The target is a ligand-binding domain of the AsnC/Lrp type from an archaeon; proteins of this family regulate transcription, often in response to small molecules such as amino acids. The binder is a nanobody, a single antibody domain of 113 residues.

Target sequence: MAEAYVLINCDLGTEDGVIKELKSISGVSEVKGVFGVYDVIAKVNAPSESDIKKVIAKIRSMSSIKSSLTMMVIEGQGD

Starting nanobody: QVQLQESGGGLVQPGGSLRLSCAASGTIFSLNNMGWYRQAPGKERELVASIDVIDFAVYAESVEGRFTISRDNVKNTLYLQMNSLKPEDTAMYYCRDGENNSWGQGTQVTVSS

Residues were numbered sequentially along each chain, not by an antibody scheme. The site combined a target helix (K53, K54, I56, A57, R60, S61) with a neighboring strand (K66 to T70, and M72) and the loop residues S63 and I65. It was rich in positive charge, with greasy patches at I56, A57, L69 and M72. In the starting model, the binder's CDR2 covered most of this surface, while N33 in CDR1 and E99 in CDR3 reached target S67.

Both the interfaces and the verdicts on binding came from computation on modelled structures, not from experiment. Each design was compared with the parent sequence, the best so far, and its mutations were kept only if it was predicted to bind better. The starting nanobody was the first parent sequence.

Design 1: F56T, Y59S and E99I

F56 in CDR2 lay against target K53, T70 and M72, and its backbone hydrogen-bonded to R60. Y59, also in CDR2, sat at the edge near target A57. E99 in CDR3 contacted target S67 and paired backbone to backbone with K66. Note re F56T, Y59S and E99I: together they were predicted to weaken affinity for the target, so the parent sequence stayed. The model gave no reliable placement for the new side chains. A likely factor was the loss of a large aromatic and a negative charge beside a greasy, basic surface, though the three changes cannot be separated.

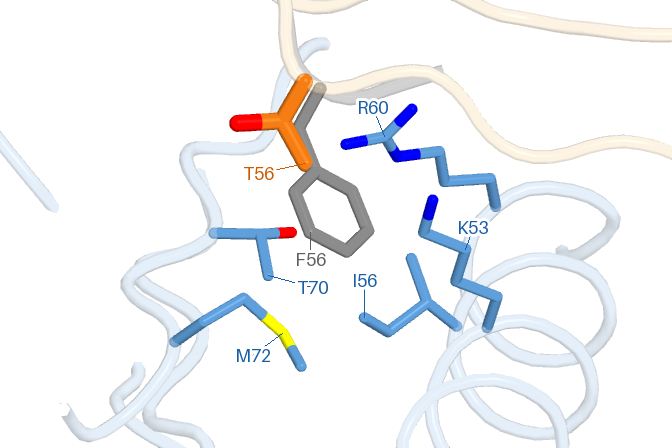
F56T in close-up, with the old side chain in gray, the new one in orange and target residues K53, I56, R60, T70 and M72 in blue. These views use one predicted model apiece and draw its polar contacts as dashes; the text goes by what most predictions agree on, which may be fewer bonds.

Design 2: D52E and I54Y

Both positions were in CDR2. D52 formed a salt bridge with target R60 and a hydrogen bond to the backbone of T70; I54 rested on target L69. If D52E and I54Y went ahead, the parent sequence was predicted to be far outperformed as a binder of the target. Both became part of the new parent. E52 gave up the R60 salt bridge but hydrogen-bonded to target S68 and T70, and Y54 stayed on L69. Elsewhere, the binder's N33 gained a hydrogen bond to R60, while E61 lost its salt bridge with K54. The longer acid probably suited the polar strand residues, but the pair was tested only together.

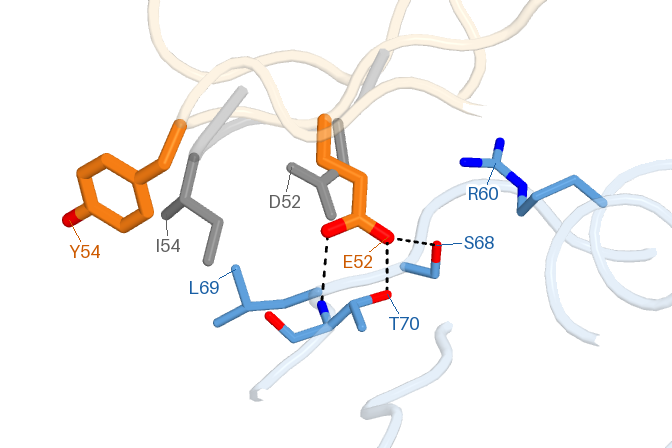
D52E and I54Y in close-up, with target residues R60, S68, L69 and T70.

Design 3: S50T, Y59P and G98M

S50 in CDR2 hydrogen-bonded to target R60. Y59 lay near target A57, and G98 in CDR3 came close to K66 with no side chain to offer. Swapped into the parent sequence, S50T, Y59P and G98M were predicted to impair binding to the target, and none was kept. T50 held the R60 hydrogen bond and added packing there, P59 remained peripheral, and M98 made only slight contact with target R60, I65 and K66. These contacts do not explain the drop.

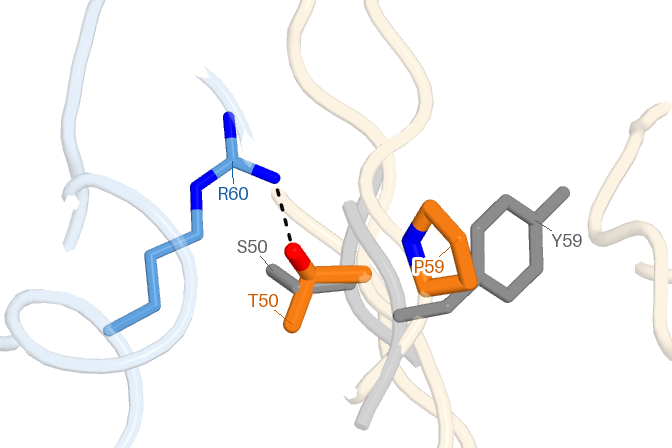
S50T and Y59P in close-up, with target residue R60.

Design 4: V58R and R96D

V58 in CDR2 nestled against target K53, I56 and A57. R96 in CDR3 hydrogen-bonded to the backbone of target I65, though it also sat near the like-charged R60. Affinity of the binder for the target following V58R and R96D, with the parent sequence as reference, was predicted to decrease greatly. The parent was unchanged. No dependable pose emerged from which to read new contacts. V58R put a positive charge where a small greasy side chain had met a basic helix, which may have contributed; the share due to R96D is unknown.

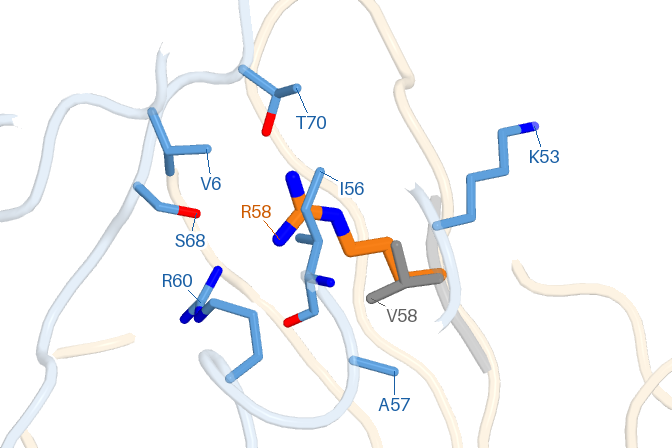
V58R in close-up, the variant laid onto the parent's pose, with target residues V6, K53, I56, A57, R60, S68 and T70.

Design 5: N33E and Y54G

N33 in CDR1 hydrogen-bonded to target R60 and to the backbone of S68, and packed against S67. Y54 in CDR2 covered target L69. The binder was changed by N33E and Y54G; what followed for binding was a predicted impairment, and the parent sequence was retained. E33 formed a salt bridge with R60 and kept the S68 hydrogen bond, whereas G54 had no lasting contact with the target. The lost cover over L69 may have outweighed the new charge pairing, but no single-mutation design tested this.

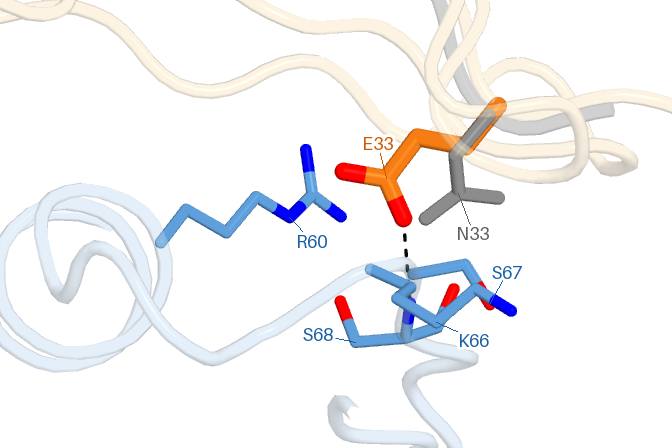
N33E in close-up, with target residues R60, K66, S67 and S68.

Design 6: N33D, F56N and A57I

This design returned to N33, with its contacts to target R60, S67 and S68, and to F56, which lay against target K53, I56, T70 and M72. A57 in CDR2 sat lightly beside target K53. Note re N33D, F56N and A57I: the trio was predicted to weaken affinity for the target severely, and the parent sequence stood. The modelled pose was too uncertain to assign new contacts. Replacing F56 with a small polar side chain plausibly cost greasy contact, but the three effects remain mixed.

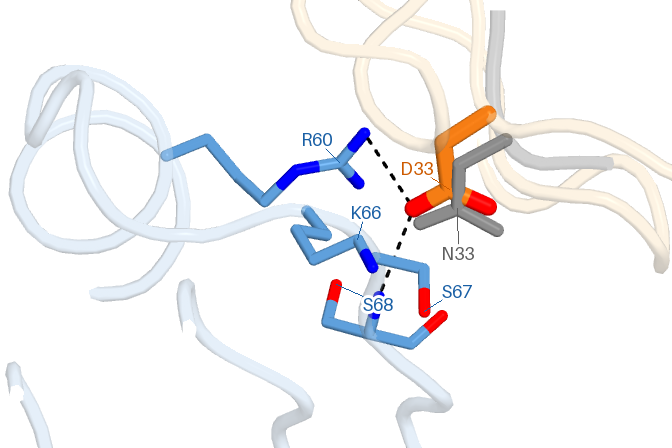
N33D in close-up, with target residues R60, K66, S67 and S68.

Design 7: A57P and E99A

A57 touched target K53 only lightly, while E99 packed against target S67. If A57P and E99A went ahead, the parent sequence was predicted to be by far the better binder of the target, so it was kept. Neither new residue could be placed with confidence. E99A removed a negative charge from a basic neighborhood, a possible reason for the loss, although A57P could equally have contributed.

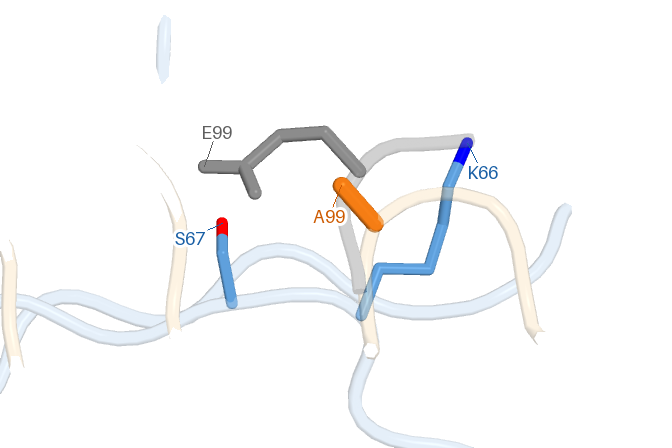
E99A in close-up, with target residues K66 and S67.

Design 8: N33D and G98F

N33 still bridged target R60, S67 and the backbone of S68, and G98 still lay near K66 without a side chain. Swapped into the parent sequence, N33D and G98F were predicted to boost binding to the target, and both were carried forward. D33 formed a salt bridge with R60 while keeping its contacts with S67 and S68. F98 packed against target R60 and K66, and the binder's E61 regained its salt bridge with K54. An acid facing R60 is a natural charge match, but the design does not show how much each mutation gave.

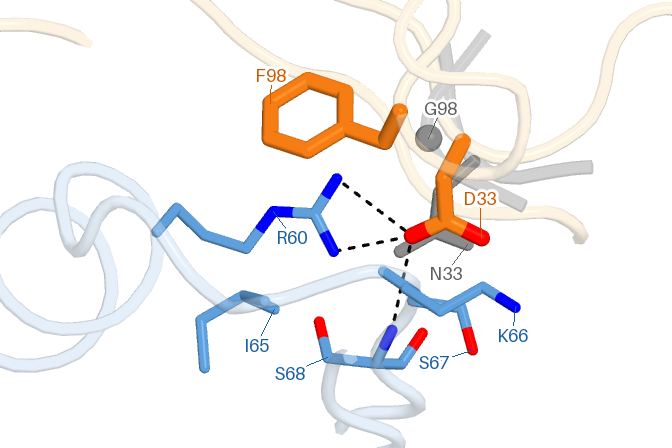
N33D and G98F in close-up, with target residues R60, I65, K66, S67 and S68.

Design 9: A57P and E99R

A57 was again the light neighbor of target K53. E99 paired backbone to backbone with target K66 and packed against S67. Affinity of the binder for the target following A57P and E99R, with the parent sequence as reference, was predicted to decrease greatly, and neither mutation was kept. No trustworthy new contacts could be read. E99R reversed the charge next to K66, so repulsion is a reasonable suspicion, with A57P as a confounder.

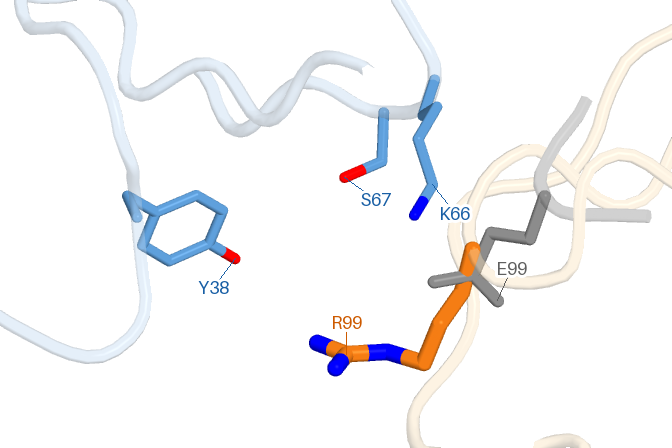
E99R in close-up, with target residues Y38, K66 and S67.

Design 10: S50M and A57P

In the current parent, S50 made only slight contact with target R60, and A57 only slight contact with K53. The binder was changed by S50M and A57P; the predicted consequence for binding was a large impairment. The parent remained in place. The model did not settle on a clear arrangement for M50 or P57, so the contacts leave the result unexplained.

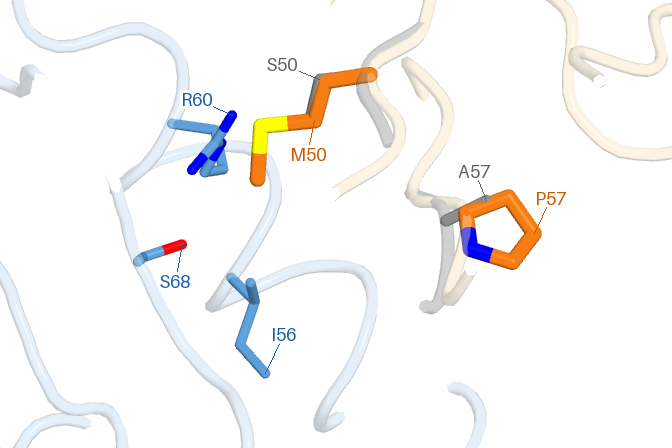
S50M and A57P in close-up, the variant laid onto the parent's pose, with target residues I56, R60 and S68.

Design 11: V53A and A57P

V53 in CDR2 brushed target L69, and A57 lay near K53. Note re V53A and A57P: this pair was predicted to weaken affinity for the target, leaving the parent sequence as it was. A53 had no stable contact, P57 stayed lightly beside K53, and the binder's Y54 lost its packing on L69. Reduced greasy cover over L69 probably mattered, whichever mutation caused it.

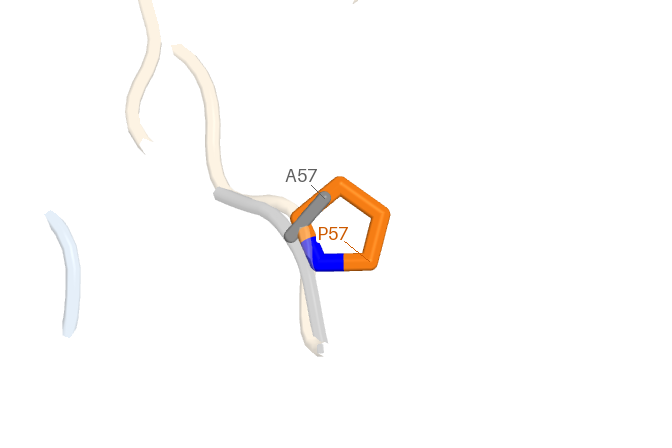
A57P in close-up, with no target residue close enough to be drawn.

Design 12: E52H and R96F

E52 hydrogen-bonded to target S68 and T70 and also packed against L69. R96 lay lightly beside target S63. If E52H and R96F went ahead, the parent sequence was predicted to be much the better binder of the target, so both were dropped. The new contacts could not be defined. E52H removed an acid that had served the strand well, a likely part of the problem, but R96F was not tested apart.

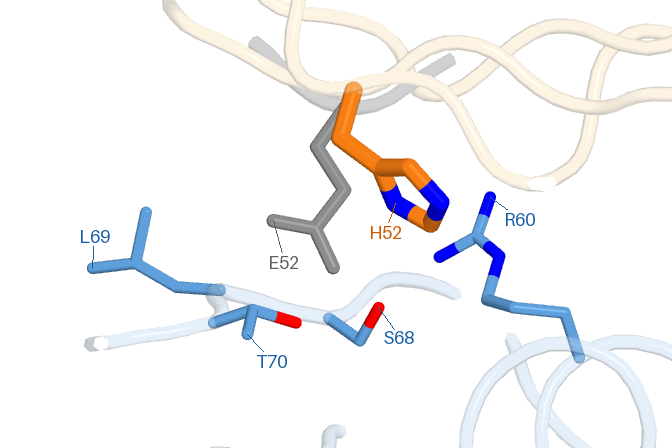
E52H in close-up, the variant laid onto the parent's pose, with target residues R60, S68, L69 and T70.

Design 13: F98Q and E99A

F98 packed against target R60 and K66; its neighbor E99 packed against S67 and paired with K66 through the backbone. Swapped into the parent sequence, F98Q and E99A were predicted to impair binding to the target, and the parent was kept. Q98 hydrogen-bonded to R60 and to the backbone of I65, while A99 kept the backbone pairing but lost S67. The added polar contacts evidently did not compensate, perhaps because aromatic surface and a negative charge were both gone.

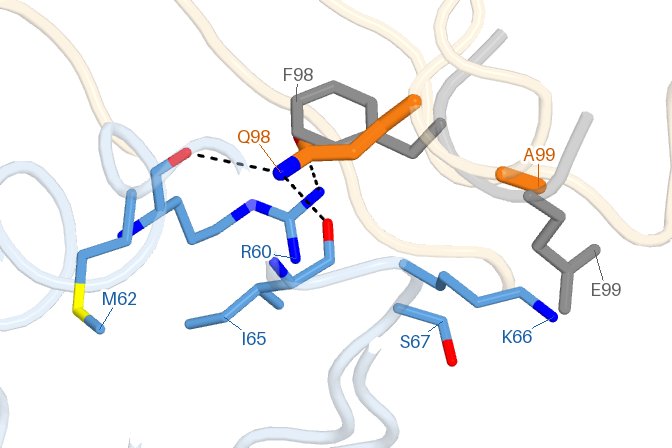
F98Q and E99A in close-up, with target residues R60, M62, I65, K66 and S67.

Design 14: R96T and E99Y

R96 sat lightly by target S63, and E99 held its place beside target K66 and S67. Affinity of the binder for the target following R96T and E99Y, with the parent sequence as reference, was predicted to decrease greatly, so the parent carried on. Neither replacement had a dependable position. E99Y swapped an acid for a bulky neutral side chain near a lysine, which may have hurt, but R96T changed at the same time.

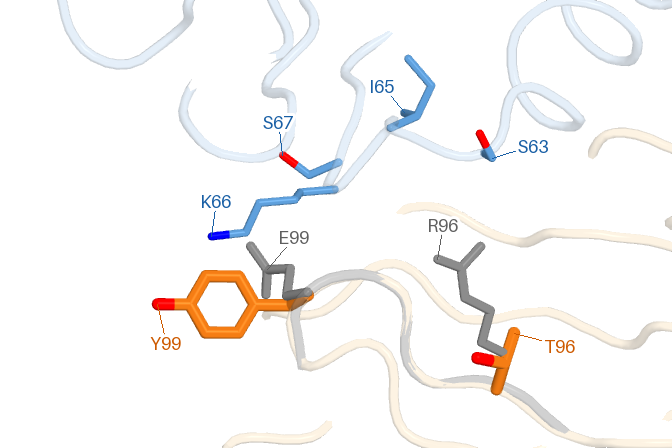
E99Y and R96T in close-up, the variant laid onto the parent's pose, with target residues S63, I65, K66 and S67.

Design 15: S50M, Y54I and A57P

S50 and A57 were the light contacts described above, and Y54 packed against target L69. The binder was changed by S50M, Y54I and A57P; what followed for binding was a strong predicted impairment, and the parent sequence was untouched. M50 packed against target K53, I56 and A57, but I54 and P57 had no steady contacts. The binder's F56 lost I56, V58 lost R60, and E61 lost its salt bridge with K54. M50 thus seems to have gained contact at its neighbors' expense.

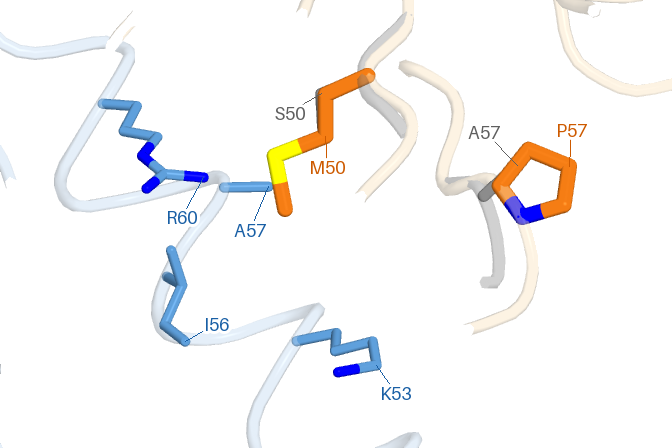
S50M and A57P in close-up, the old binder laid onto the new pose, with target residues K53, I56, A57 and R60.

Design 16: S50M, A57P and Y59D

Here Y59D joined S50M and A57P; Y59 had sat lightly near target A57. Note re S50M, A57P and Y59D: the combination was predicted to improve affinity for the target, and all three entered the parent sequence. M50 packed against R60, the backbone of P57 hydrogen-bonded to K53, and D59 lay near K53, K54 and A57. Design 10 had the same parent and lacked only Y59D, so that mutation made the difference in this setting. Its negative charge near two lysines is a plausible reason.

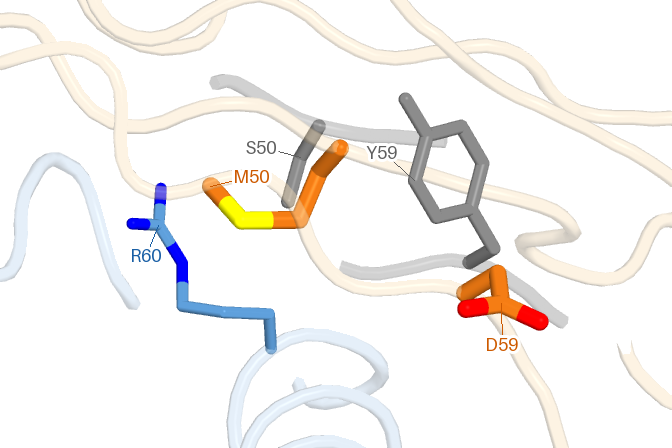
Y59D and S50M in close-up, with target residue R60.

Design 17: M50E and F56Q

M50 now packed against target R60, and F56 against K53, T70 and M72. If M50E and F56Q went ahead, the parent sequence was predicted to be far the better binder of the target, and it was retained. The new side chains had no reliable placement. An acid at 50 might have been expected to suit R60, so the loss of F56's aromatic surface is one possible cause, not a proven one.

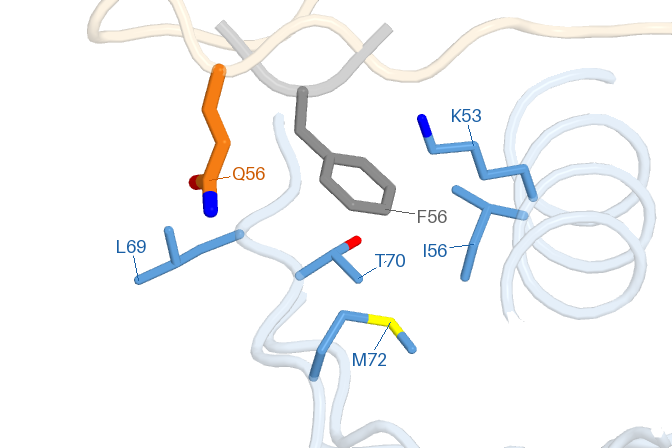
F56Q in close-up, the variant laid onto the parent's pose, with target residues K53, I56, L69, T70 and M72.

Design 18: F56E and D59Y

F56 held the same greasy contacts, and D59 lay near target K53, K54 and A57. Swapped into the parent sequence, F56E and D59Y were predicted to impair binding to the target badly, and neither was kept. No clear new contacts could be read. F56E placed a charge where greasy surface had been covered, and D59Y removed one near the lysines; either could have contributed.

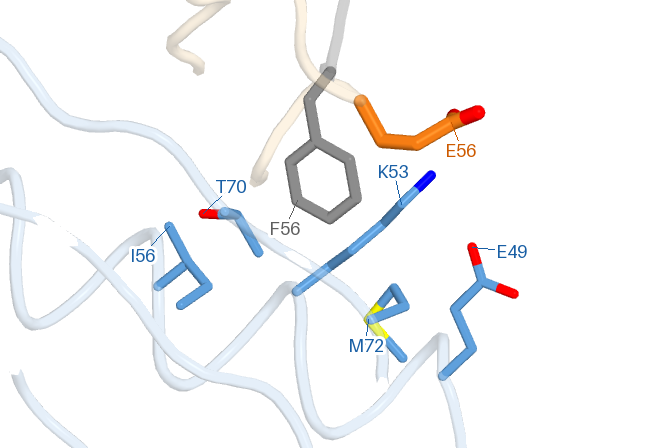
F56E in close-up, the variant laid onto the parent's pose, with target residues E49, K53, I56, T70 and M72.

The overall best was therefore design 16, predicted to bind far better than the starting nanobody. It carried N33D, S50M, D52E, I54Y, A57P, Y59D and G98F.

Final nanobody: QVQLQESGGGLVQPGGSLRLSCAASGTIFSLNDMGWYRQAPGKERELVAMIEVYDFPVDAESVEGRFTISRDNVKNTLYLQMNSLKPEDTAMYYCRDFENNSWGQGTQVTVSS

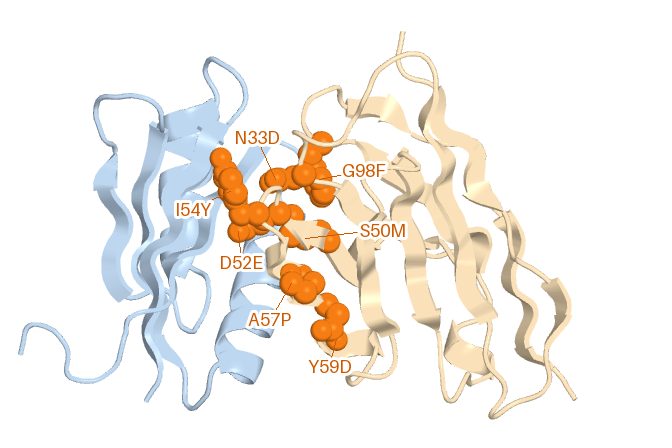
The whole final complex, with the target in pale blue, the binder in pale orange and the side chains that differ from the start as orange spheres.

What this target wants from a binder

The predictions favor a binder that meets R60 with an acid and covers the nearby greasy surface. At binder position 33, aspartate paired with R60 in the final model, although N33D also appeared in a losing design. Glutamate at 52 served target S68 and T70, and its one replacement, histidine, lost in company with R96F. Position 54 favored tyrosine over L69; glycine and isoleucine both fell in mixed designs.

Position 56 favored phenylalanine against K53, T70 and M72: threonine, asparagine, glutamine and glutamate all lost, each alongside other changes. At 58, a small greasy residue suited K53, I56 and A57, and arginine is best avoided. Position 98 seemed to favor an aromatic near R60, though its gain came with N33D.

Methionine at 50 and proline at 57 looked useful only with aspartate at 59, the clearest case of context deciding an outcome. E99 is worth keeping, since alanine, isoleucine, arginine and tyrosine all lost there, but never alone, and it was not a main contact in the final model. R96 deserves similar caution. Above all, the predictions advise against adding positive charge to this basic site or trading its greasy contacts for small polar ones.